# Shaping a nanobody against stonustoxin subunit beta

The target is the beta subunit of stonustoxin, a pore-forming toxin of stonefish venom. The sequence used here may represent a single domain.

Target sequence: MLVKEDQSRPDHPERFDHQDQVLCREGLTGRCYWEVERSGGVEIGVTYRGITRRGWGDDSRLGGNNKSWRLHCNDKGYTAWYNSSYTSIRLPPPVSTRVGVYVDRPAGSLSFYRVSPGVGGSSDTLTHIHTFWTTFTQEDLLPGFGFYGSGSSASLCGL

Starting nanobody (VHH): EVKLVESGGGLVQPGGSLRLSCAASGFTKPAIFRGWYRQTPGKQRDLVADIDAGGIIYYGDSVKGRFTISRDNTKNTVYLQMNSLKPEDTAVYYCARAVYGGFSLETYWGQGTQVTVSS

Folding the sequences together gives this model.
Amino acid sequence: MLVKEDQSRPDHPERFDHQDQVLCREGLTGRCYWEVERSGGVEIGVTYRGITRRGWGDDSRLGGNNKSWRLHCNDKGYTAWYNSSYTSIRLPPPVSTRVGVYVDRPAGSLSFYRVSPGVGGSSDTLTHIHTFWTTFTQEDLLPGFGFYGSGSSASLCGL
Amino acid sequence: EVKLVESGGGLVQPGGSLRLSCAASGFTKPAIFRGWYRQTPGKQRDLVADIDAGGIIYYGDSVKGRFTISRDNTKNTVYLQMNSLKPEDTAVYYCARAVYGGFSLETYWGQGTQVTVSS
């Protein structure tokens, strides 16, 4: 479970020196799906391993360059970012703090879903947020998180 | 208990058509993707077609333009319309459904239905 808080933690090989972002260590292969539970405002991303880890610039920001993608999330909605361009997505209620991420490397797709837990014995519901299309290179892809606002956190399930 | 039940296989002449169905029951988690794979003896299962939760569809190269995948979410069923069938389409066709198991995708397979294309 990856949680970013305002506290000291051990060095992690995928750590950024200035950006408030963390990456998972394990590379994604084939078709991958995972879910993120958030508290507060977070950024959920996918990046090539070769993303710049130094500095404050866009080249080290998830979704700020052509090596990474991010979904900016809070209780008001979602904004999808790639190469410093964005699309705002509003979904009808109910609000959810859980986001599903689906990477299909053969198809060249990266999709985000709002995950709404079932109520009264109902199944969970996936509501599509956004899909990025790209021809993925052979470089490893990594899940990642960015944080904005004090006290935000994220829990990564299933990686 | 989760189940995937294929139907619609059989013997057909070259150039003919078949429609496969896969009815799903017992699943409490949504499908991340669903589709059809096929296998001949001694070989790995090959992708025929699938469709993900966002409606994105993929076809294997050898079937593109001849086969059509579709779904009916009210019946929890996925279909494969197979047209212009060739002898090389002869295989066991498996329905596949992938759900999130909390750690990774869990893929469920049906029992398979035989398709034989022969004159």

The site spans several strands and their neighboring loops. The target's strands present the positively charged R31 and the aromatic Y33, Y102, Y113 and W133, while a loop supplies S123 and D124. Numbering runs sequentially along each chain and follows no antibody scheme.

All structures and outcomes here are computed predictions, untested by experiment. Each design adds substitutions to the parent, meaning the best binder so far.

## 1. A31P and G102L

Q: The binder's A31 in CDR1 grazes target L126, and its G102 in CDR3 grazes target C157 and G158. Do A31P and G102L make it a weaker binder?

A: Yes, far weaker in the prediction, so the starting design remains the parent. The variant cannot be placed reliably on the target. Either substitution might distort its loop, but their effects cannot be separated.

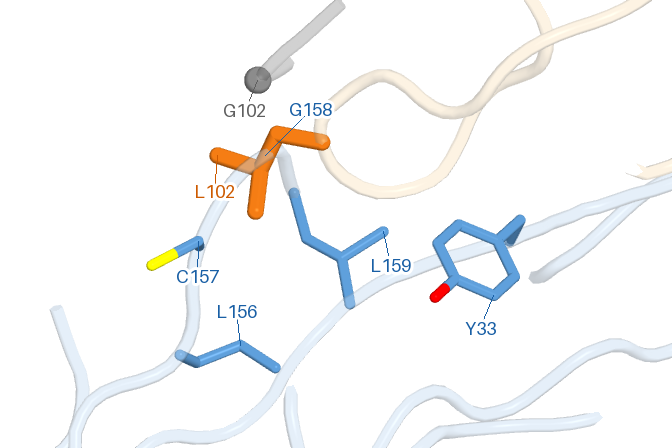
G102L is overlaid on the parent's pose, with the old residue gray, the new one orange, and target Y33 and L156 through L159 blue. These views use one predicted model apiece and draw its polar contacts as dashes; the text counts only contacts that most of the models share.

## 2. P30I and L105V

Q: The binder's P30 in CDR1 rests against target D124 and L126, and its L105 in CDR3 against target Y33. If the parent acquires P30I and L105V, which way does binding move?

A: Sharply downward, the prediction says, and both are dropped. No dependable binding arrangement emerges. Losing proline may loosen CDR1, or the shorter valine may fall short of the target's ring.

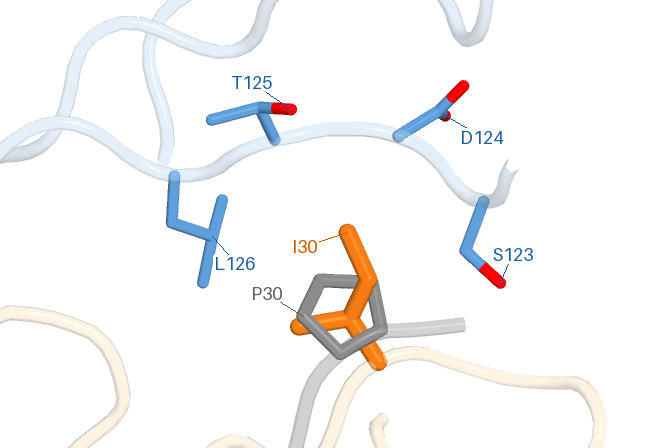
P30I is shown beside target S123, D124, T125 and L126.

## 3. Y100W

Q: The binder's Y100 in CDR3 lies against target Y33, W34 and E35 and hydrogen-bonds to the backbone of target C157. Does Y100W cost any binding?

A: No, predicted binding improves, and this design becomes the parent. Tryptophan keeps the same neighbors, trading the hydrogen bond for packing against target C157. Its broader ring may cover this patch better than tyrosine does in this loop arrangement.

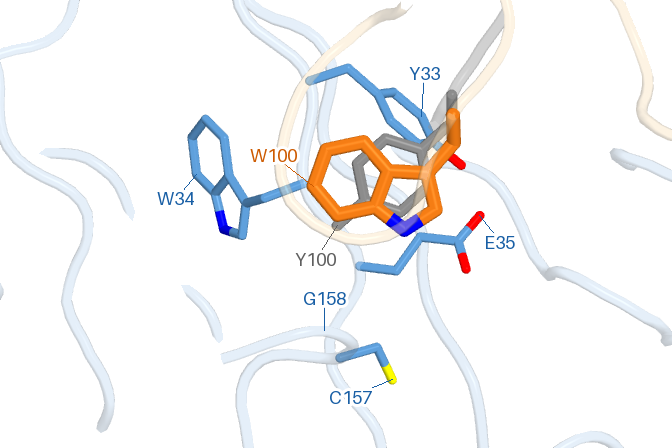
Y100W appears with target Y33, W34, E35 and C157.

## 4. W100E

Q: The binder's W100 now covers target Y33, W34, E35 and C157. Does W100E weaken binding?

A: Yes, predicted binding is weaker, and the parent stays. Glutamate retains packing only against target Y33 and sits near the negatively charged target E35. Charge repulsion probably contributes, and contacts gained elsewhere, including a hydrogen bond from binder D52 to target Y113, do not compensate.

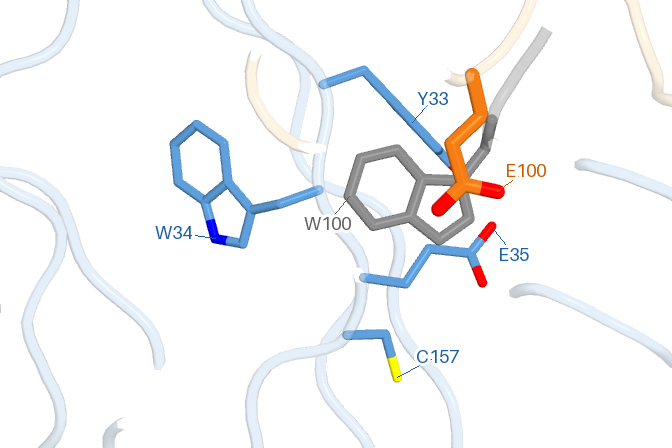
W100E is drawn among target Y33, W34, E35 and C157.

## 5. A31L and I56W

Q: The binder's A31 brushes target L126, while its I56 in CDR2 sits against target T131 and W133. Where would A31L and I56W take binding?

A: Far downward, most likely, and neither is kept. The prediction finds no trustworthy placement for this binder. Both substitutions add bulk, so crowding at either position is plausible.

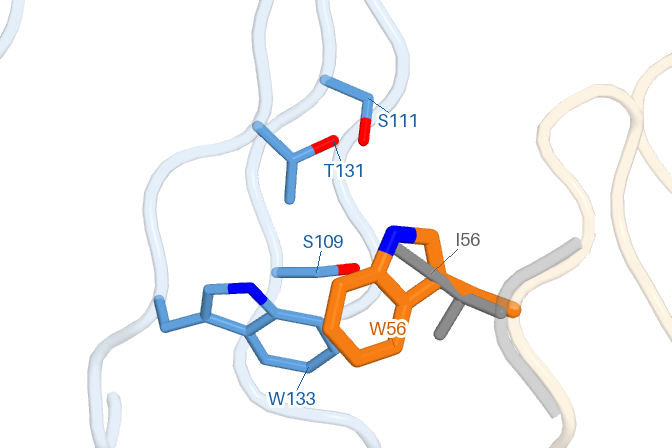
I56W is overlaid on the parent's pose near target S109, S111, T131 and W133.

## 6. Y58R and W100G

Q: The binder's Y58 in CDR2 contacts target P106 and A107, and its W100 contacts target Y33, W34, E35 and C157. Do Y58R and W100G cost anything in binding?

A: No, the pair gains predicted binding, and both are carried forward. Binder R58 lies against target R31 despite their like charges, while G100 only skims target Y33. Meanwhile, binder F103 gains packing against target W34, P143 and L156. Removing tryptophan may let CDR3 settle with F103 on this hydrophobic patch, though neither substitution can be credited alone.

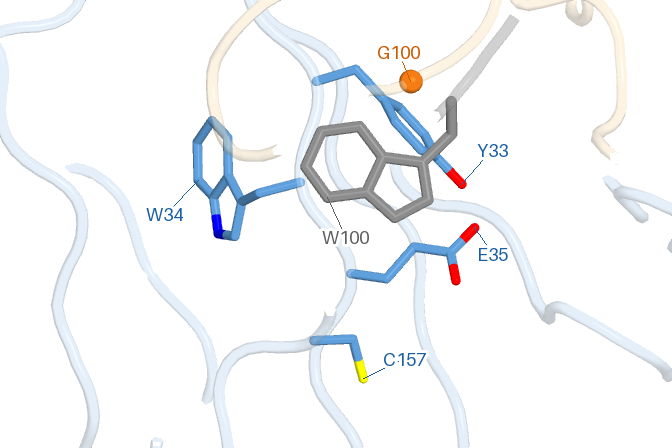
W100G is shown with target Y33, W34, E35 and C157.

## 7. R34M

Q: The binder's R34 in CDR1 makes no lasting contact with the target. Does R34M make this a weaker binder?

A: No, a stronger one is predicted, and it becomes the parent. Methionine makes no lasting contact either, and binder D52 now sits near the like-charged target D104. These contacts do not explain the gain.

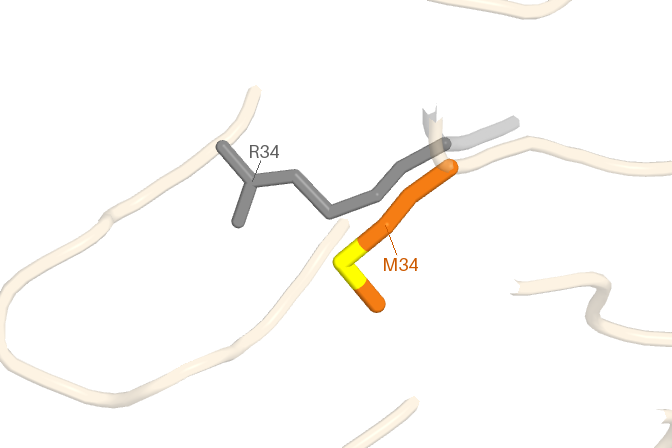
R34M is shown with no target residue close enough to draw.

## 8. S104G

Q: The binder's S104 in CDR3 lightly touches target Y33. Supposing the parent acquires S104G, which way does binding move?

A: Probably nowhere: predicted binding stays about flat, and the parent is retained. Glycine brushes target R31 and Y33, and the serine hydroxyl appears to contribute little.

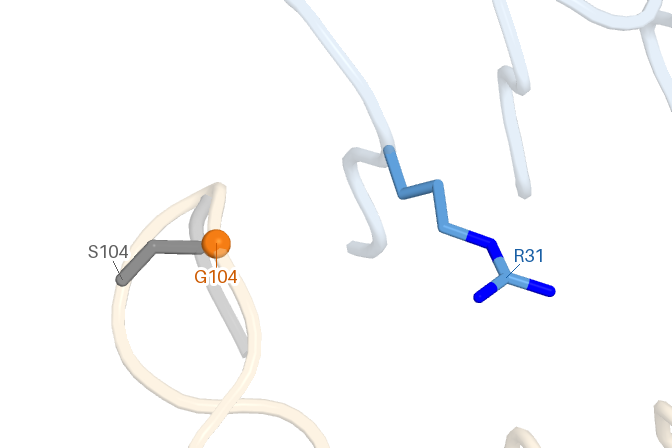
S104G appears beside target R31.

## 9. D52F

Q: The binder's D52 in CDR2 rests against target Y102, near the negative charge of target D104. Does D52F cost any binding?

A: Yes, the predicted loss is large, so aspartate stays. Phenylalanine still meets target Y102, but the backbone hydrogen bonds from binder T28 to target D124 and from binder G54 to target Y113 disappear. Binder R58 also loses its packing against target R31. The bulky ring may shift the binder, outweighing any relief from charge repulsion.

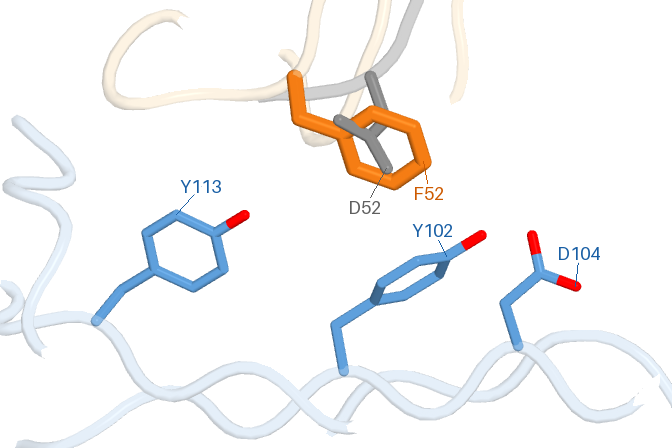
D52F is drawn with target Y102, D104 and Y113.

## 10. F33G and G100P

Q: The binder's F33 in CDR1 lies against target R31, and its G100 skims target Y33. Do F33G and G100P weaken binding?

A: Yes, greatly in the prediction, and both are discarded. Proline packs against target Y33, but G33 has no steady partner. Binder R58 and F103 also lose packing against target R31 and E26, respectively. Removing the ring from the target's arginine, stiffening CDR3, or both could be responsible.

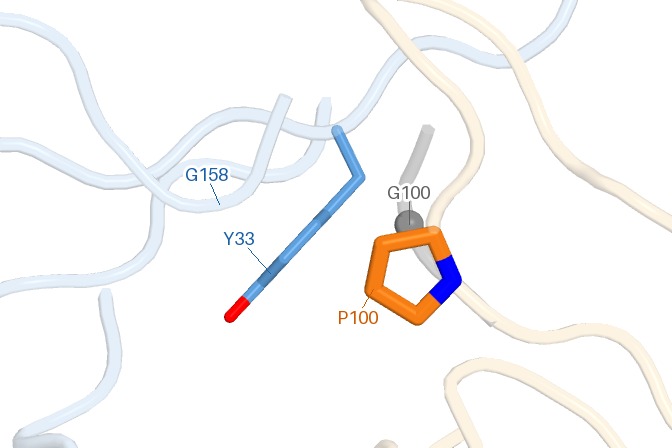
G100P is shown near target Y33 and G158.

## 11. F33E

Q: The binder's F33 offers an aromatic ring to target R31. If the parent takes F33E alone, where does binding go?

A: Downward, according to the prediction, so the parent stands. Glutamate forms a salt bridge with target R31 and a hydrogen bond with target Y102, but approaches the acidic target D104. Binder D50 loses its own salt bridge to target R31, and binder D52 leaves target Y102. The new charge seems to displace an existing partner in an already acidic neighborhood.

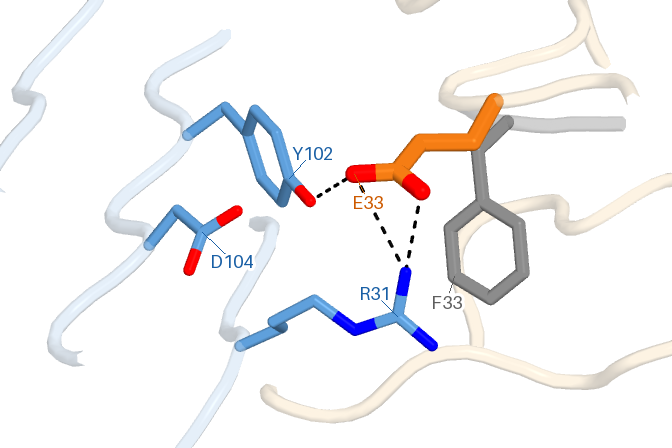
F33E appears with target R31, Y102 and D104.

## 12. F27H

Q: The binder's F27 in CDR1 just reaches target S123. Does F27H carry a cost in binding?

A: Yes, predicted binding falls, and phenylalanine is kept. Histidine grazes target G121 instead. Such faint contacts explain little, although phenylalanine may help support the shape of CDR1.

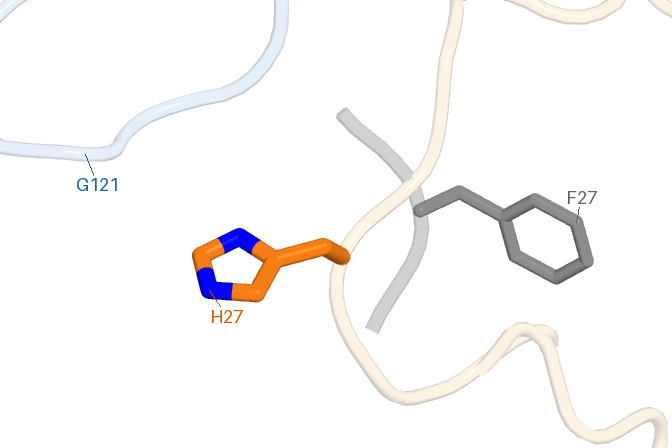
F27H is shown beside target G121.

## 13. V99T and G101K

Q: Neither V99 nor G101 in the binder's CDR3 touches the target consistently. Do V99T and G101K make the binder weaker?

A: No, it is predicted to be stronger, and both substitutions pass into the parent. Neither new residue makes a steady target contact, so the interface offers no explanation, and their separate contributions are unknown.

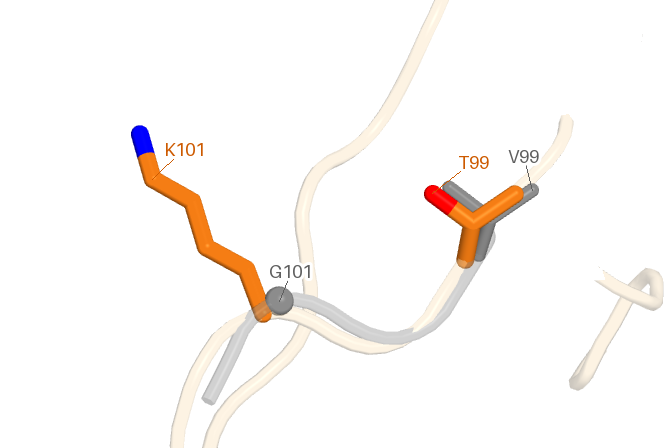
V99T and G101K are shown with no target residue near enough to draw.

## 14. G102L and S104K

Q: The binder's G102 lightly touches target Y33, W34, G158 and L159, and its S104 brushes target Y33. Which direction would binding take with G102L and S104K?

A: Probably neither: computed binding is about level, and the parent stays. Leucine packs against target L156, and K104 forms a backbone hydrogen bond with target Y33, but binder F103 loses target L159. These changes may offset each other. Leucine's tolerance here casts suspicion on A31P in design 1, though the parent and accompanying substitution differ.

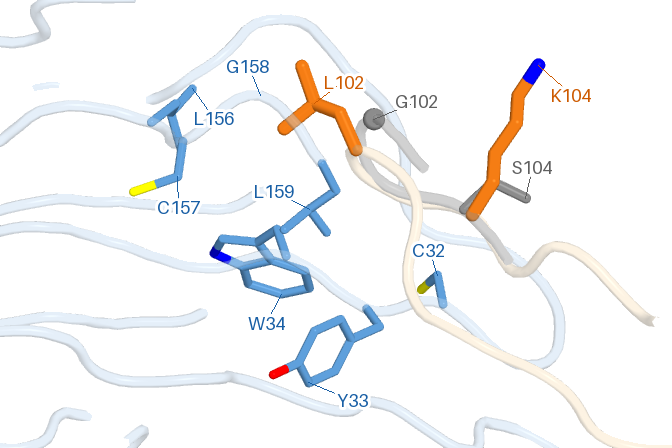
G102L and S104K appear with target C32 through W34 and L156 through L159.

## 15. F27R

Q: In this parent, the binder's F27 grazes target S122 and S123. Does F27R cost any binding?

A: Yes, a loss is predicted, and the substitution is dropped. Arginine hydrogen-bonds to the backbone of target S122, but binder T28 loses its backbone bond with target D124, and binder F103 loses target C24. As with histidine, a more polar residue may support CDR1 less well.

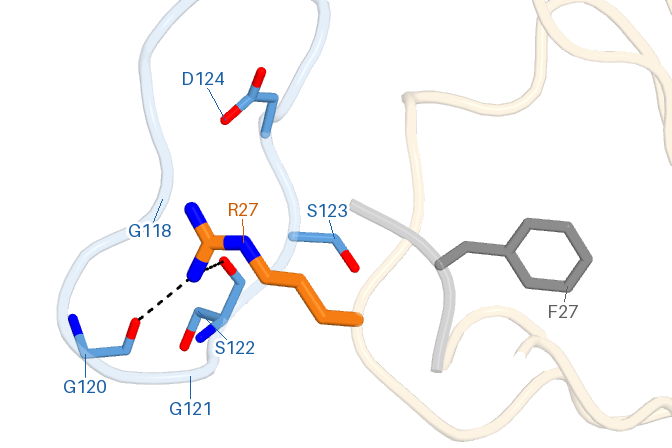
F27R is drawn beside target G118 and G120 through D124.

## 16. F33Q and G54F

Q: The binder's F33 rests against target R31, and the backbone of its G54 in CDR2 hydrogen-bonds to target Y113. Do F33Q and G54F make a weaker binder?

A: Yes, a far weaker one is predicted, and neither is kept. Glutamine hydrogen-bonds to target R31, while F54 trades the backbone bond for packing against target Y102 and Y113. Binder D50 loses its salt bridge, and binder D52 and A53 lose their packing against those tyrosines. The broken bridge echoes F33E, and the added ring may also displace CDR2.

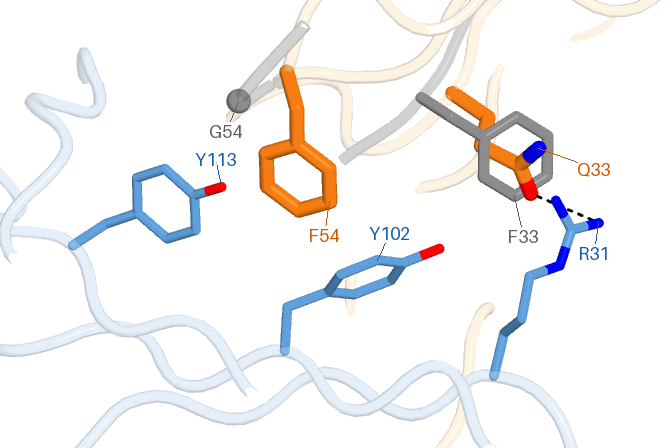
G54F and F33Q are shown with target R31, Y102 and Y113.

## What this target wants from a binder

The best overall is design 13, predicted to bind far better than the start and with a confidently modelled interface. Relative to the start, it carries R34M, Y58R, V99T, Y100G and G101K.

Final sequence: EVKLVESGGGLVQPGGSLRLSCAASGFTKPAIFMGWYRQTPGKQRDLVADIDAGGIIRYGDSVKGRFTISRDNTKNTVYLQMNSLKPEDTAVYYCARATGKGFSLETYWGQGTQVTVSS

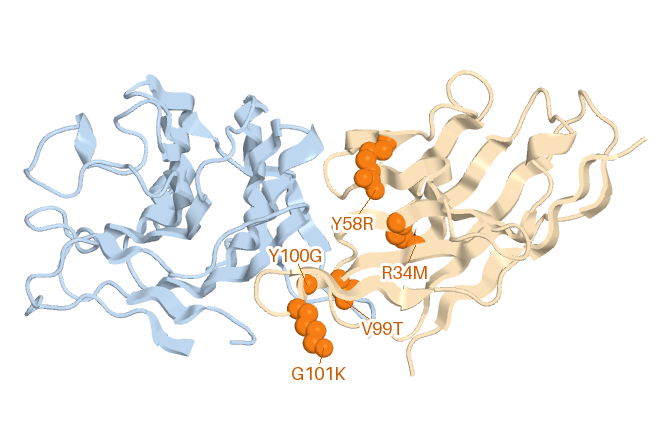
The final complex shows the target in pale blue and the binder in pale orange, with side chains that differ from the start as orange spheres.

The predictions favor an aromatic anchor in CDR3. Binder F103 nestles among target C24, E26, L28, W34, P143, L156 and L159, with a backbone hydrogen bond to target Y33. Glycine at binder position 100, paired with R58, suits this arrangement.

Around target R31, they favor the binder's aromatic F33 and acidic D50, with R58 and L105 packed alongside. The binder's compact D52, A53 and G54 fit against target Y102 and Y113, while its hydrophobic I32 meets target Y33 and Y102 and its I56 meets target W133. Binder T28 and P30 hold the stretch around target D124 through a backbone bond and packing. The binder's F27, M34 and the T99 and K101 pair are also favored, despite little or no direct contact.

The predictions disfavor glutamate at binder position 100, a bulky ring at 52, polar replacements at 27 and losing the ring at 33. Substitutions at 30, 31, 54, 56 and 105, and proline at 100, also warrant caution, although that evidence comes only from pairs. Several designs gain a hydrogen bond or salt bridge yet lose predicted binding, so each new contact is best weighed against those it displaces.